# Editing an antibody Fv against a CopG family regulator

The surface covered by this antibody was a largely helical patch, mixing hydrophobic and acidic side chains, on a CopG family transcriptional regulator from Paenibacillaceae. All structures and binding outcomes described here were computed, not measured.

Target sequence: MSKREEKEVVVPASAPLAESAYEKAQFLVSSRYTPAQRDILAAVLEDGKSYTDNQAKQALETYLRKELK

Starting Fv: VH: QVQLVESGGGVVQPGRSLRLSCAASGFTFSSYSMHWVRQTPDRGLEWVAIIYTDPGIKFYADSVKGRFTISRDNYKNTLYLQMNSLRAEDTAVYFCARSSSTSTTTIRLDYWGQGTLVTVSS VL: DIQMTQSPSTLSASVGDRVTITCRASQSISNRLAWYQQKPGKAPKLLIYKASSLQTGVPSRFSGSGSGTEFTLTISGLQPDDFVTYYCLQGGLRMTFGQGTKVEIK

This is the structural model for those sequences.
């Protein structure tokens, strides 16, 4: 009966469905991230694009690795 | 009422060190990210450093990175700036400032201290 | 780093005038812009945050607008205490200030 997940799966034929993606603005108000993490994401993510939590975490790690260098 | 009071400024020779303190009161110090900002008549306001509530998270302006260290003592409600290898261009009034870490992450530098003067000259 | 270009550097006006000060960011900062007032010998005072939100205790003659790269501070009906210096700040990770605008009495 749930049409949500079964119909959404067939849409992206060339790419697998991934975990949920959020717009940059949603990350910047999310309590899942610390103030430092939100500030980094504001600096490194592109406006108007969507990212998964894993993509955001990878962007954070990449930035922090550069800062330690 | 929020209050920030800087101290430790003075006249020092190039290459020497100085430590600034900022005593905080009237708010839960450990809940806020804290900043140092400096000002000169000819260069205006320049952000220097931030320390977040996460103890290892700090960022510096390129002009001071490797020479200055920001730190905090949440038990003493005090922010610090250790300034090593001082140069003439570090001469400025140094302010400590609080940034909001509440539900709105876009409020920056909502309260400032009175400033402390650092003069680096021979 | 994001550069903030503030204009004009100096503005001459009279009490009662309406004036505007502009800041332009070198890249989009969304609404992460604040306006500060600084009186001589004092620390900067927050007037406007999130481009257009009025800080508590700030008179309503101050207003801000803009998003992305272009921002304005408007003072409607200048008062004697308003003839001081104003700064914009982009509140990103590596904060940067405009060079300031001194409002002088004509």

Numbering runs sequentially along each chain and follows no antibody scheme. At the start, heavy-chain Tyr52 lay against target Pro35, Ala36 and Asp39, hydrogen bonding to the last. Heavy-chain Phe59 covered target Ile40, Tyr63, Leu64 and Glu67, while light-chain Leu93 met target Asp39, Ile40, Ala43 and Tyr63. Each design was made from, and compared with, the best one so far, called the baseline.

## Design 1: light-chain p.Arg32Trp and p.Leu93Val

With light-chain p.Arg32Trp and p.Leu93Val in place, the Fv was predicted to bind far worse, and the baseline stayed. Tryptophan removed a positive charge near target Lys24, while valine shortened the side chain facing target Ile40 and Ala43. The variant had no reliable pose, so contacts could not explain the loss.

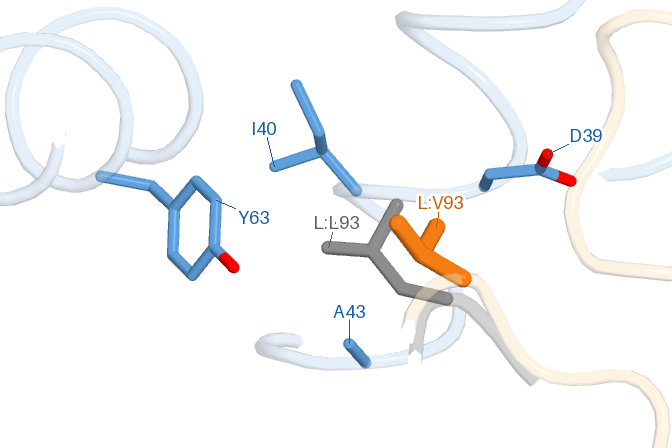
Light-chain p.Leu93Val overlaid on the baseline pose, with the old side chain gray, the new one orange, and target Asp39, Ile40, Ala43 and Tyr63 blue. In every panel, a dashed line is a polar contact in that particular model; a bond that most other predictions lack is treated as absent in the text.

## Design 2: heavy-chain p.Tyr52Gln and p.Asp54Pro

After heavy-chain p.Tyr52Gln and p.Asp54Pro, the modelled hold on the target was far looser than the baseline's. The original residues had hydrogen bonded to target Asp39 and Thr34, respectively. No dependable complex emerged, but losing the aromatic ring or constraining CDR-H2 with proline may have been costly.

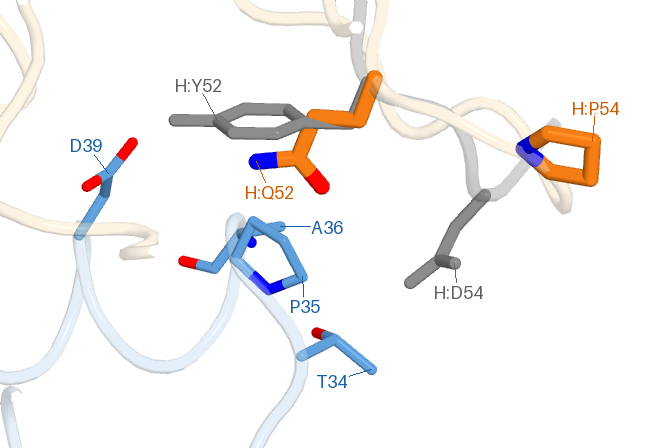
Heavy-chain p.Tyr52Gln and p.Asp54Pro overlaid near target Thr34, Pro35, Ala36 and Asp39.

## Design 3: heavy-chain p.Phe59Tyr and p.Arg108Trp; light-chain p.Ser28His and p.Leu93Ile

With these four edits, predicted engagement of the target was far worse. Of the replaced residues, only heavy-chain Phe59 and light-chain Leu93 had made firm contacts, both reaching target Ile40 and Tyr63. An added hydroxyl or a shifted branch may have fitted that patch poorly, though the new placement was too uncertain to tell.

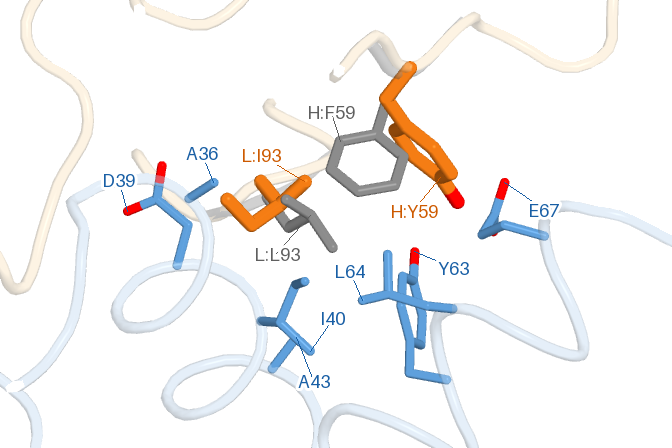
Heavy-chain p.Phe59Tyr and light-chain p.Leu93Ile overlaid near target Ile40, Tyr63 and Leu64.

## Design 4: heavy-chain p.Tyr52Lys and p.Phe59Lys; light-chain p.Leu93Met and p.Arg94Lys

For this variant, computed binding strength shrank sharply. The light-chain edits were chemically mild, but the heavy chain traded two packing rings for flexible, charged lysines. Lost hydrophobic contact was a reasonable suspect, although there was no trustworthy pose to confirm it.

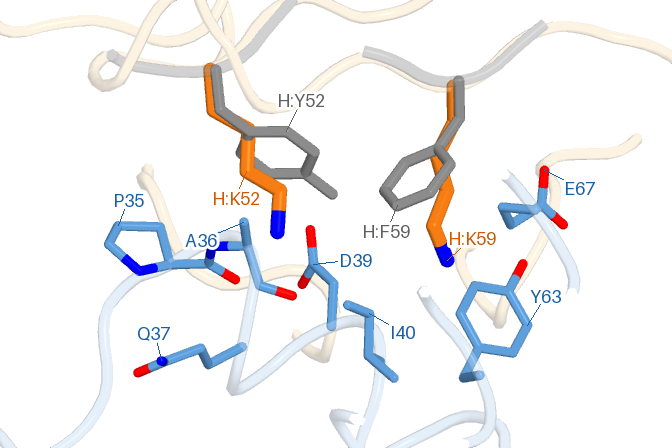
Heavy-chain p.Phe59Lys and p.Tyr52Lys overlaid near target Pro35, Asp39, Tyr63 and Glu67.

## Design 5: heavy-chain p.Asp54Leu, p.Phe59Trp and p.Thr102Asp; light-chain p.Leu93Gly

Carrying these edits, the Fv was predicted to bind much less readily and could not be placed reliably. Glycine removed the light-chain side chain that had covered target Ile40. In the heavy chain, Leu54 lacked a polar side chain for target Thr34, and Trp59 needed more room. Any of these could have contributed.

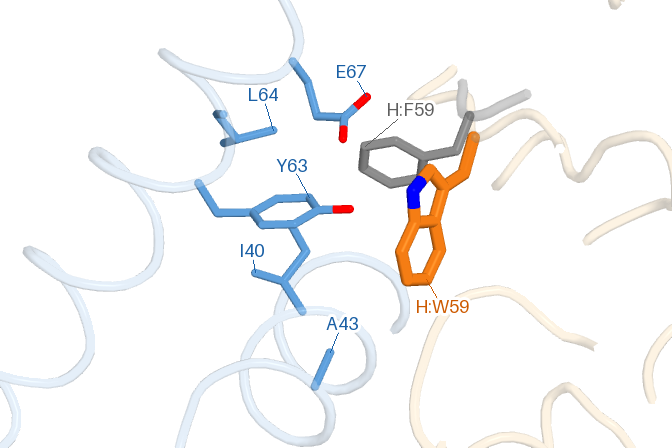
Heavy-chain p.Phe59Trp overlaid near target Ile40, Tyr63, Leu64 and Glu67.

## Design 6: heavy-chain p.Tyr52Arg, p.Ile57Leu and p.Ser101Asn; light-chain p.Leu93Arg

Adding these edits was expected to make binding far weaker. Both arginines replaced residues that had touched target Asp39, but those residues had also covered nonpolar neighbors such as target Pro35 and Ile40. The new contacts were unresolved; perhaps an opposite charge could not make up for lost packing.

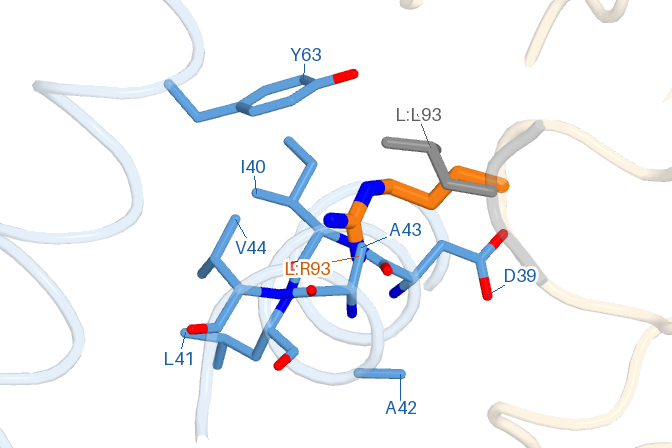
Light-chain p.Leu93Arg overlaid near target Asp39, Ile40, Ala43 and Tyr63.

## Design 7: heavy-chain p.Tyr52Val and p.Phe59Tyr

With heavy-chain p.Tyr52Val and p.Phe59Tyr in place, predicted binding was far worse, with no convincing pose. Valine could not reproduce the tyrosine's hydrogen bond to target Asp39. Heavy-chain p.Phe59Tyr had also appeared in design 3, but neither design isolated its effect.

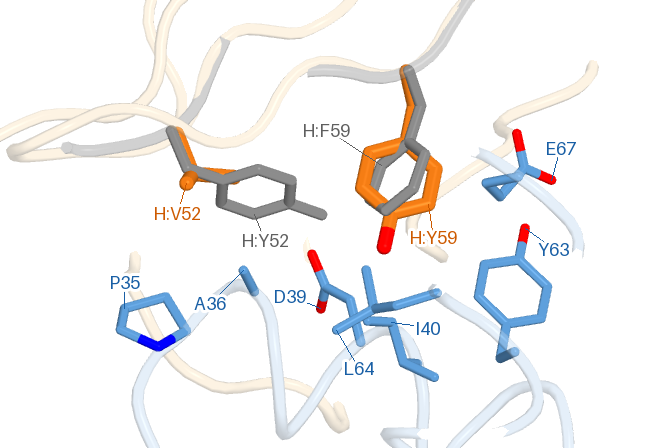
Heavy-chain p.Phe59Tyr and p.Tyr52Val overlaid near target Pro35, Asp39 and Tyr63.

## Design 8: heavy-chain p.Ile57Pro and p.Thr105Val; light-chain p.Arg32Asp and p.Arg94Pro

After these edits, the modelled grip was much looser, and the starting Fv remained the baseline. Light-chain Asp32 offered a complementary charge to target Lys24. However, prolines replaced heavy-chain Ile57, which had rested on target Ala36, and light-chain Arg94. They may have distorted their loops, but the bound geometry was uncertain.

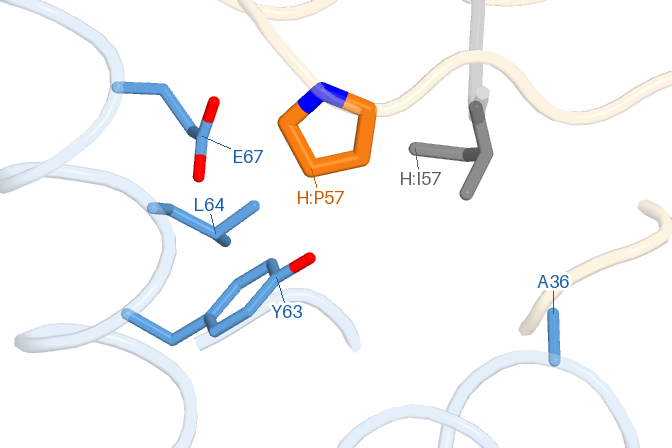
Heavy-chain p.Ile57Pro with target Ala36, Tyr63, Leu64 and Glu67.

## Design 9: heavy-chain p.Ser99Arg; light-chain p.Arg32Trp, p.Gly92Thr and p.Leu93Val

With these four edits, the target was predicted to be engaged better, and all were carried forward into a new baseline.

Two positions that had lacked steady contacts now converged on target Asp39. Heavy-chain Arg99 formed a salt bridge with it, while light-chain Thr92 hydrogen bonded to its backbone and packed against it and target Ala42. Light-chain Trp32 exchanged a like-charge encounter for packing on target Leu28 and Ala42, plus a hydrogen bond to the Ala42 backbone. Light-chain Val93 kept the leucine's contacts except target Ala43.

Elsewhere, heavy-chain Thr105 settled against target Ala42, light-chain Ser30 gained a hydrogen bond to target Asp47, and heavy-chain Phe59 lost its packing on target Ile40.

Design 1 had carried the same tryptophan and valine and fared badly. The difference therefore lay in heavy-chain Arg99, light-chain Thr92 or both, plausibly because securing target Asp39 let the surrounding contacts form.

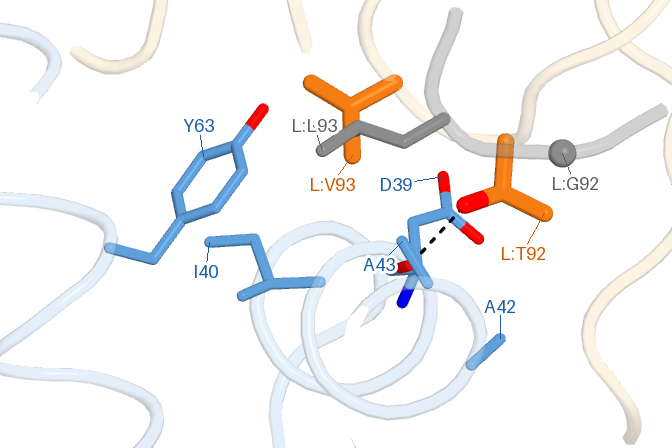
Light-chain p.Leu93Val and p.Gly92Thr with target Asp39, Ile40, Ala42, Ala43 and Tyr63.

## Design 10: heavy-chain p.Ile57Ser and p.Ile107Pro

For the heavy-chain p.Ile57Ser and p.Ile107Pro variant, computed binding strength grew, and both edits joined the baseline. Position 57 only grazed target Ala36 before and after, and position 107 had no lasting contact in either form. Contacts did not explain the gain, though proline may have steadied CDR-H3.

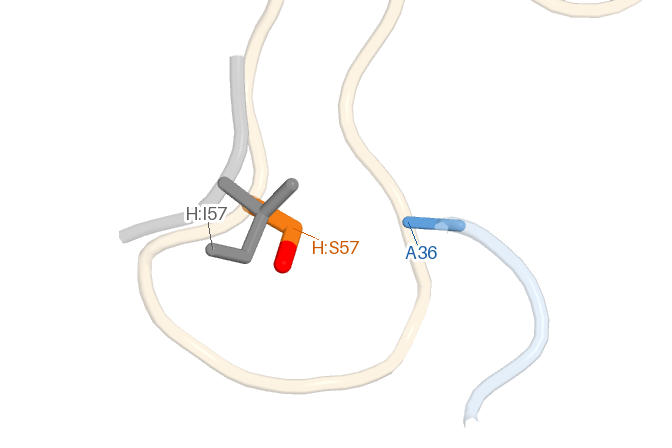
Heavy-chain p.Ile57Ser with target Ala36.

## Design 11: heavy-chain p.Thr53Gly, p.Ser57Asp and p.Thr105Ser; light-chain p.Ser30Tyr

Carrying these edits, the Fv was predicted to bind less readily, so none was kept. Heavy-chain Asp57 and Pro55 gained packing on target Ala36 and Thr34, respectively. However, heavy-chain Ser105, lacking threonine's methyl group, only brushed target Asp39 and Ala42, and light-chain Tyr30 replaced the hydrogen bond to target Asp47 with packing. Those losses may have outweighed the gains.

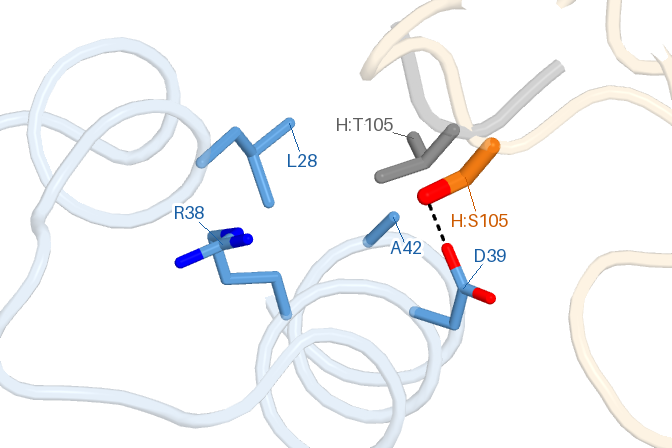
Heavy-chain p.Thr105Ser with target Leu28, Arg38, Asp39 and Ala42.

## Design 12: heavy-chain p.Ser57Tyr; light-chain p.Arg94Asn

Adding heavy-chain p.Ser57Tyr and light-chain p.Arg94Asn was expected to weaken binding, and the baseline stood. The tyrosine gained packing on target Ala36 and Leu64. In the baseline, however, light-chain Arg94 lay against target Glu67 and formed a salt bridge with it, whereas the shorter, neutral asparagine made only a hydrogen bond. That exchange plausibly cost more than the ring supplied.

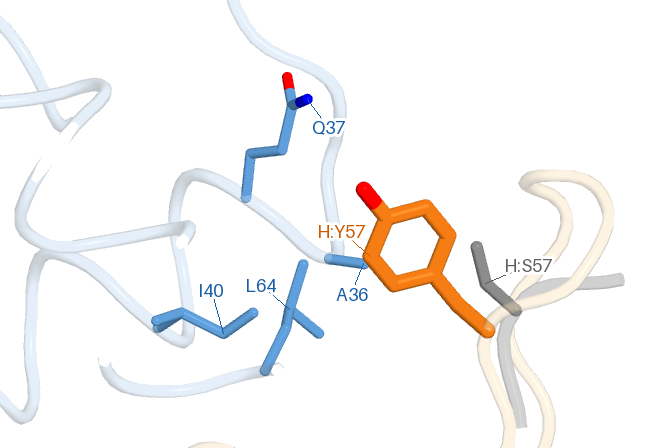
Heavy-chain p.Ser57Tyr with target Ala36, Gln37, Ile40 and Leu64.

## Design 13: heavy-chain p.Phe59Lys and p.Thr105Asn; light-chain p.Thr92Asp and p.Arg94His

With these edits in place, the Fv was predicted to bind far worse, and its pose was unreliable. It lost the ring on target Tyr63 and Leu64 and the arginine paired with target Glu67. Light-chain Asp92 also put a negative charge where threonine had met target Asp39, possibly causing repulsion.

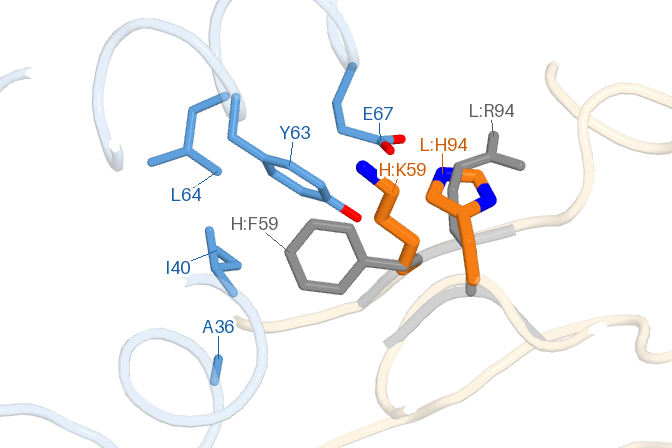
Heavy-chain p.Phe59Lys and light-chain p.Arg94His overlaid near target Tyr63, Leu64 and Glu67.

## Design 14: heavy-chain p.Pro55Glu and p.Thr106Ser

After heavy-chain p.Pro55Glu and p.Thr106Ser, the modelled hold was about as tight as the baseline's, and the edits were not adopted. Neither position touched the target consistently before or after, which probably explained the tolerance.

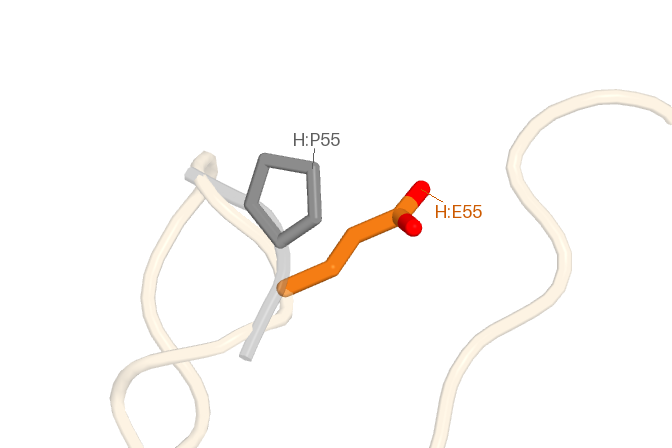
Heavy-chain p.Pro55Glu, with no target residue close enough to draw.

## Design 15: heavy-chain p.Tyr52Trp, p.Ser57Asn and p.Phe59Tyr; light-chain p.Arg94Tyr

With these edits, predicted engagement was far worse. Heavy-chain positions 52 and 59 stayed aromatic, but target Asp39 lost its tyrosine partner and target Glu67 its arginine. No credible pose was available to separate these effects, but retaining rings was not enough in this combination.

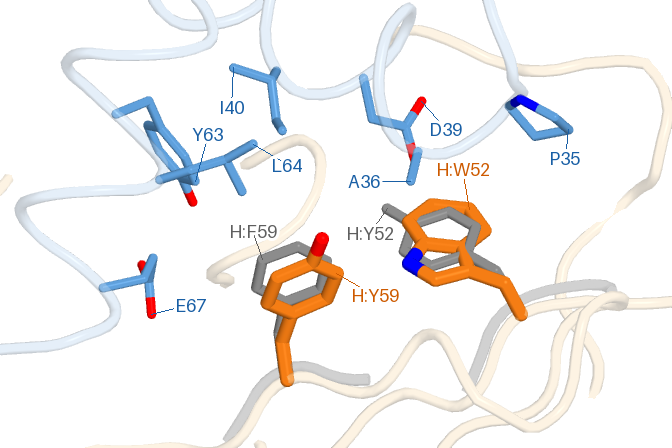
Heavy-chain p.Phe59Tyr and p.Tyr52Trp overlaid near target Pro35, Asp39, Tyr63 and Glu67.

## Design 16: heavy-chain p.Asp54Glu and p.Ser101Thr

For the heavy-chain p.Asp54Glu and p.Ser101Thr variant, computed binding strength stayed about level, leaving the baseline unchanged. By now Asp54 only skimmed target Thr34 and Pro35, and glutamate skimmed just the latter. Position 101 made no steady contact either way. New packing of heavy-chain Pro55 on target Thr34 brought no evident benefit.

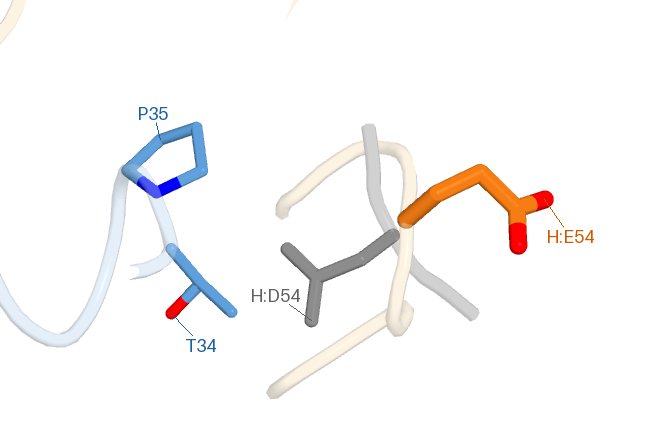
Heavy-chain p.Asp54Glu with target Thr34 and Pro35.

## Design 17: heavy-chain p.Arg99Gly and p.Ser103Ile; light-chain p.Ser30Ala and p.Arg94Glu

Carrying these edits, the Fv was predicted to bind far less readily. They removed polar partners of target Asp39, Asp47 and Glu67, and light-chain Glu94 reversed the charge facing the last. Lost complementarity to these acids was a likely cause, though no dependable structure showed it.

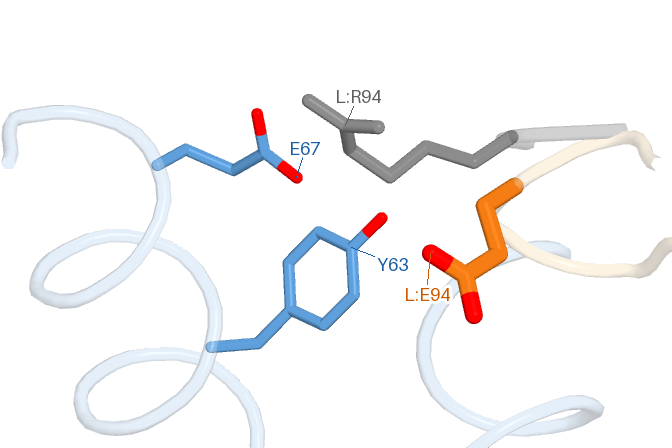
Light-chain p.Arg94Glu overlaid near target Tyr63 and Glu67.

## Design 18: heavy-chain p.Tyr52Gln, p.Thr53Ser, p.Ser57Asp and p.Arg99Tyr

Adding these edits was expected to make binding far weaker, and the baseline was retained. Heavy-chain positions 53 and 57 had been peripheral, whereas Tyr52 and Arg99 had both bonded to target Asp39. Replacing that pair probably mattered most, although the variant's contacts could not be established.

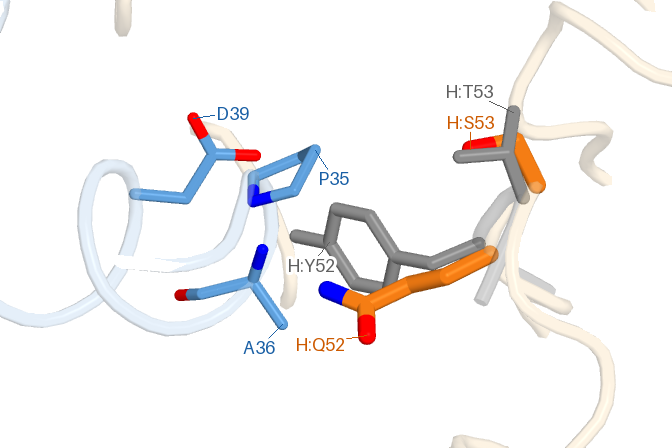
Heavy-chain p.Tyr52Gln and p.Thr53Ser overlaid near target Pro35, Ala36 and Asp39.

## The resulting Fv

Design 10 was the best overall, with far better predicted binding than the start and a moderately confident interface. It carried heavy-chain p.Ile57Ser, p.Ser99Arg and p.Ile107Pro, with light-chain p.Arg32Trp, p.Gly92Thr and p.Leu93Val.

Final Fv: VH: QVQLVESGGGVVQPGRSLRLSCAASGFTFSSYSMHWVRQTPDRGLEWVAIIYTDPGSKFYADSVKGRFTISRDNYKNTLYLQMNSLRAEDTAVYFCARRSSTSTTTPRLDYWGQGTLVTVSS VL: DIQMTQSPSTLSASVGDRVTITCRASQSISNWLAWYQQKPGKAPKLLIYKASSLQTGVPSRFSGSGSGTEFTLTISGLQPDDFVTYYCLQGTVRMTFGQGTKVEIK

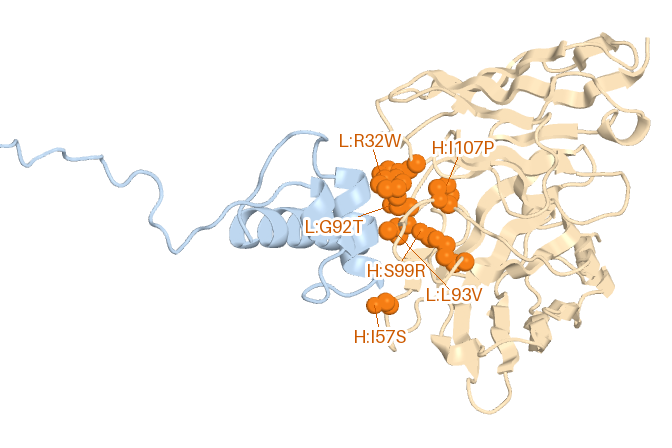
The whole final complex, with the target pale blue, the Fv pale orange, and side chains that differ from the start as orange spheres.

## What the predictions favored

The predictions favored giving the target's acidic residues polar or positive partners. Target Asp39 was central, met by the hydroxyl-bearing ring of heavy-chain Tyr52, the positive charge of heavy-chain Arg99 and the small, polar light-chain Thr92. Target Glu67 paired with light-chain Arg94 and heavy-chain framework Lys65, and target Asp47 with light-chain Ser30.

Around these bonds, they favored hydrophobic packing: heavy-chain Phe59 on target Tyr63 and Leu64, light-chain Val93 on target Ile40, heavy-chain Thr105 on target Ala42, and light-chain Trp32 on target Leu28 and Ala42. The tryptophan and valine were favored only alongside the added partners for target Asp39.

The changes to avoid were replacing heavy-chain Tyr52 or Phe59, removing either salt-bridging arginine, and placing acidic side chains opposite target Asp39 or Glu67. Because edits always came in groups, these were patterns and not isolated effects. Added packing at the rim did not compensate when polar bonds were lost, while heavy-chain positions 54, 55, 101 and 106 tolerated the edits tried on the final baseline.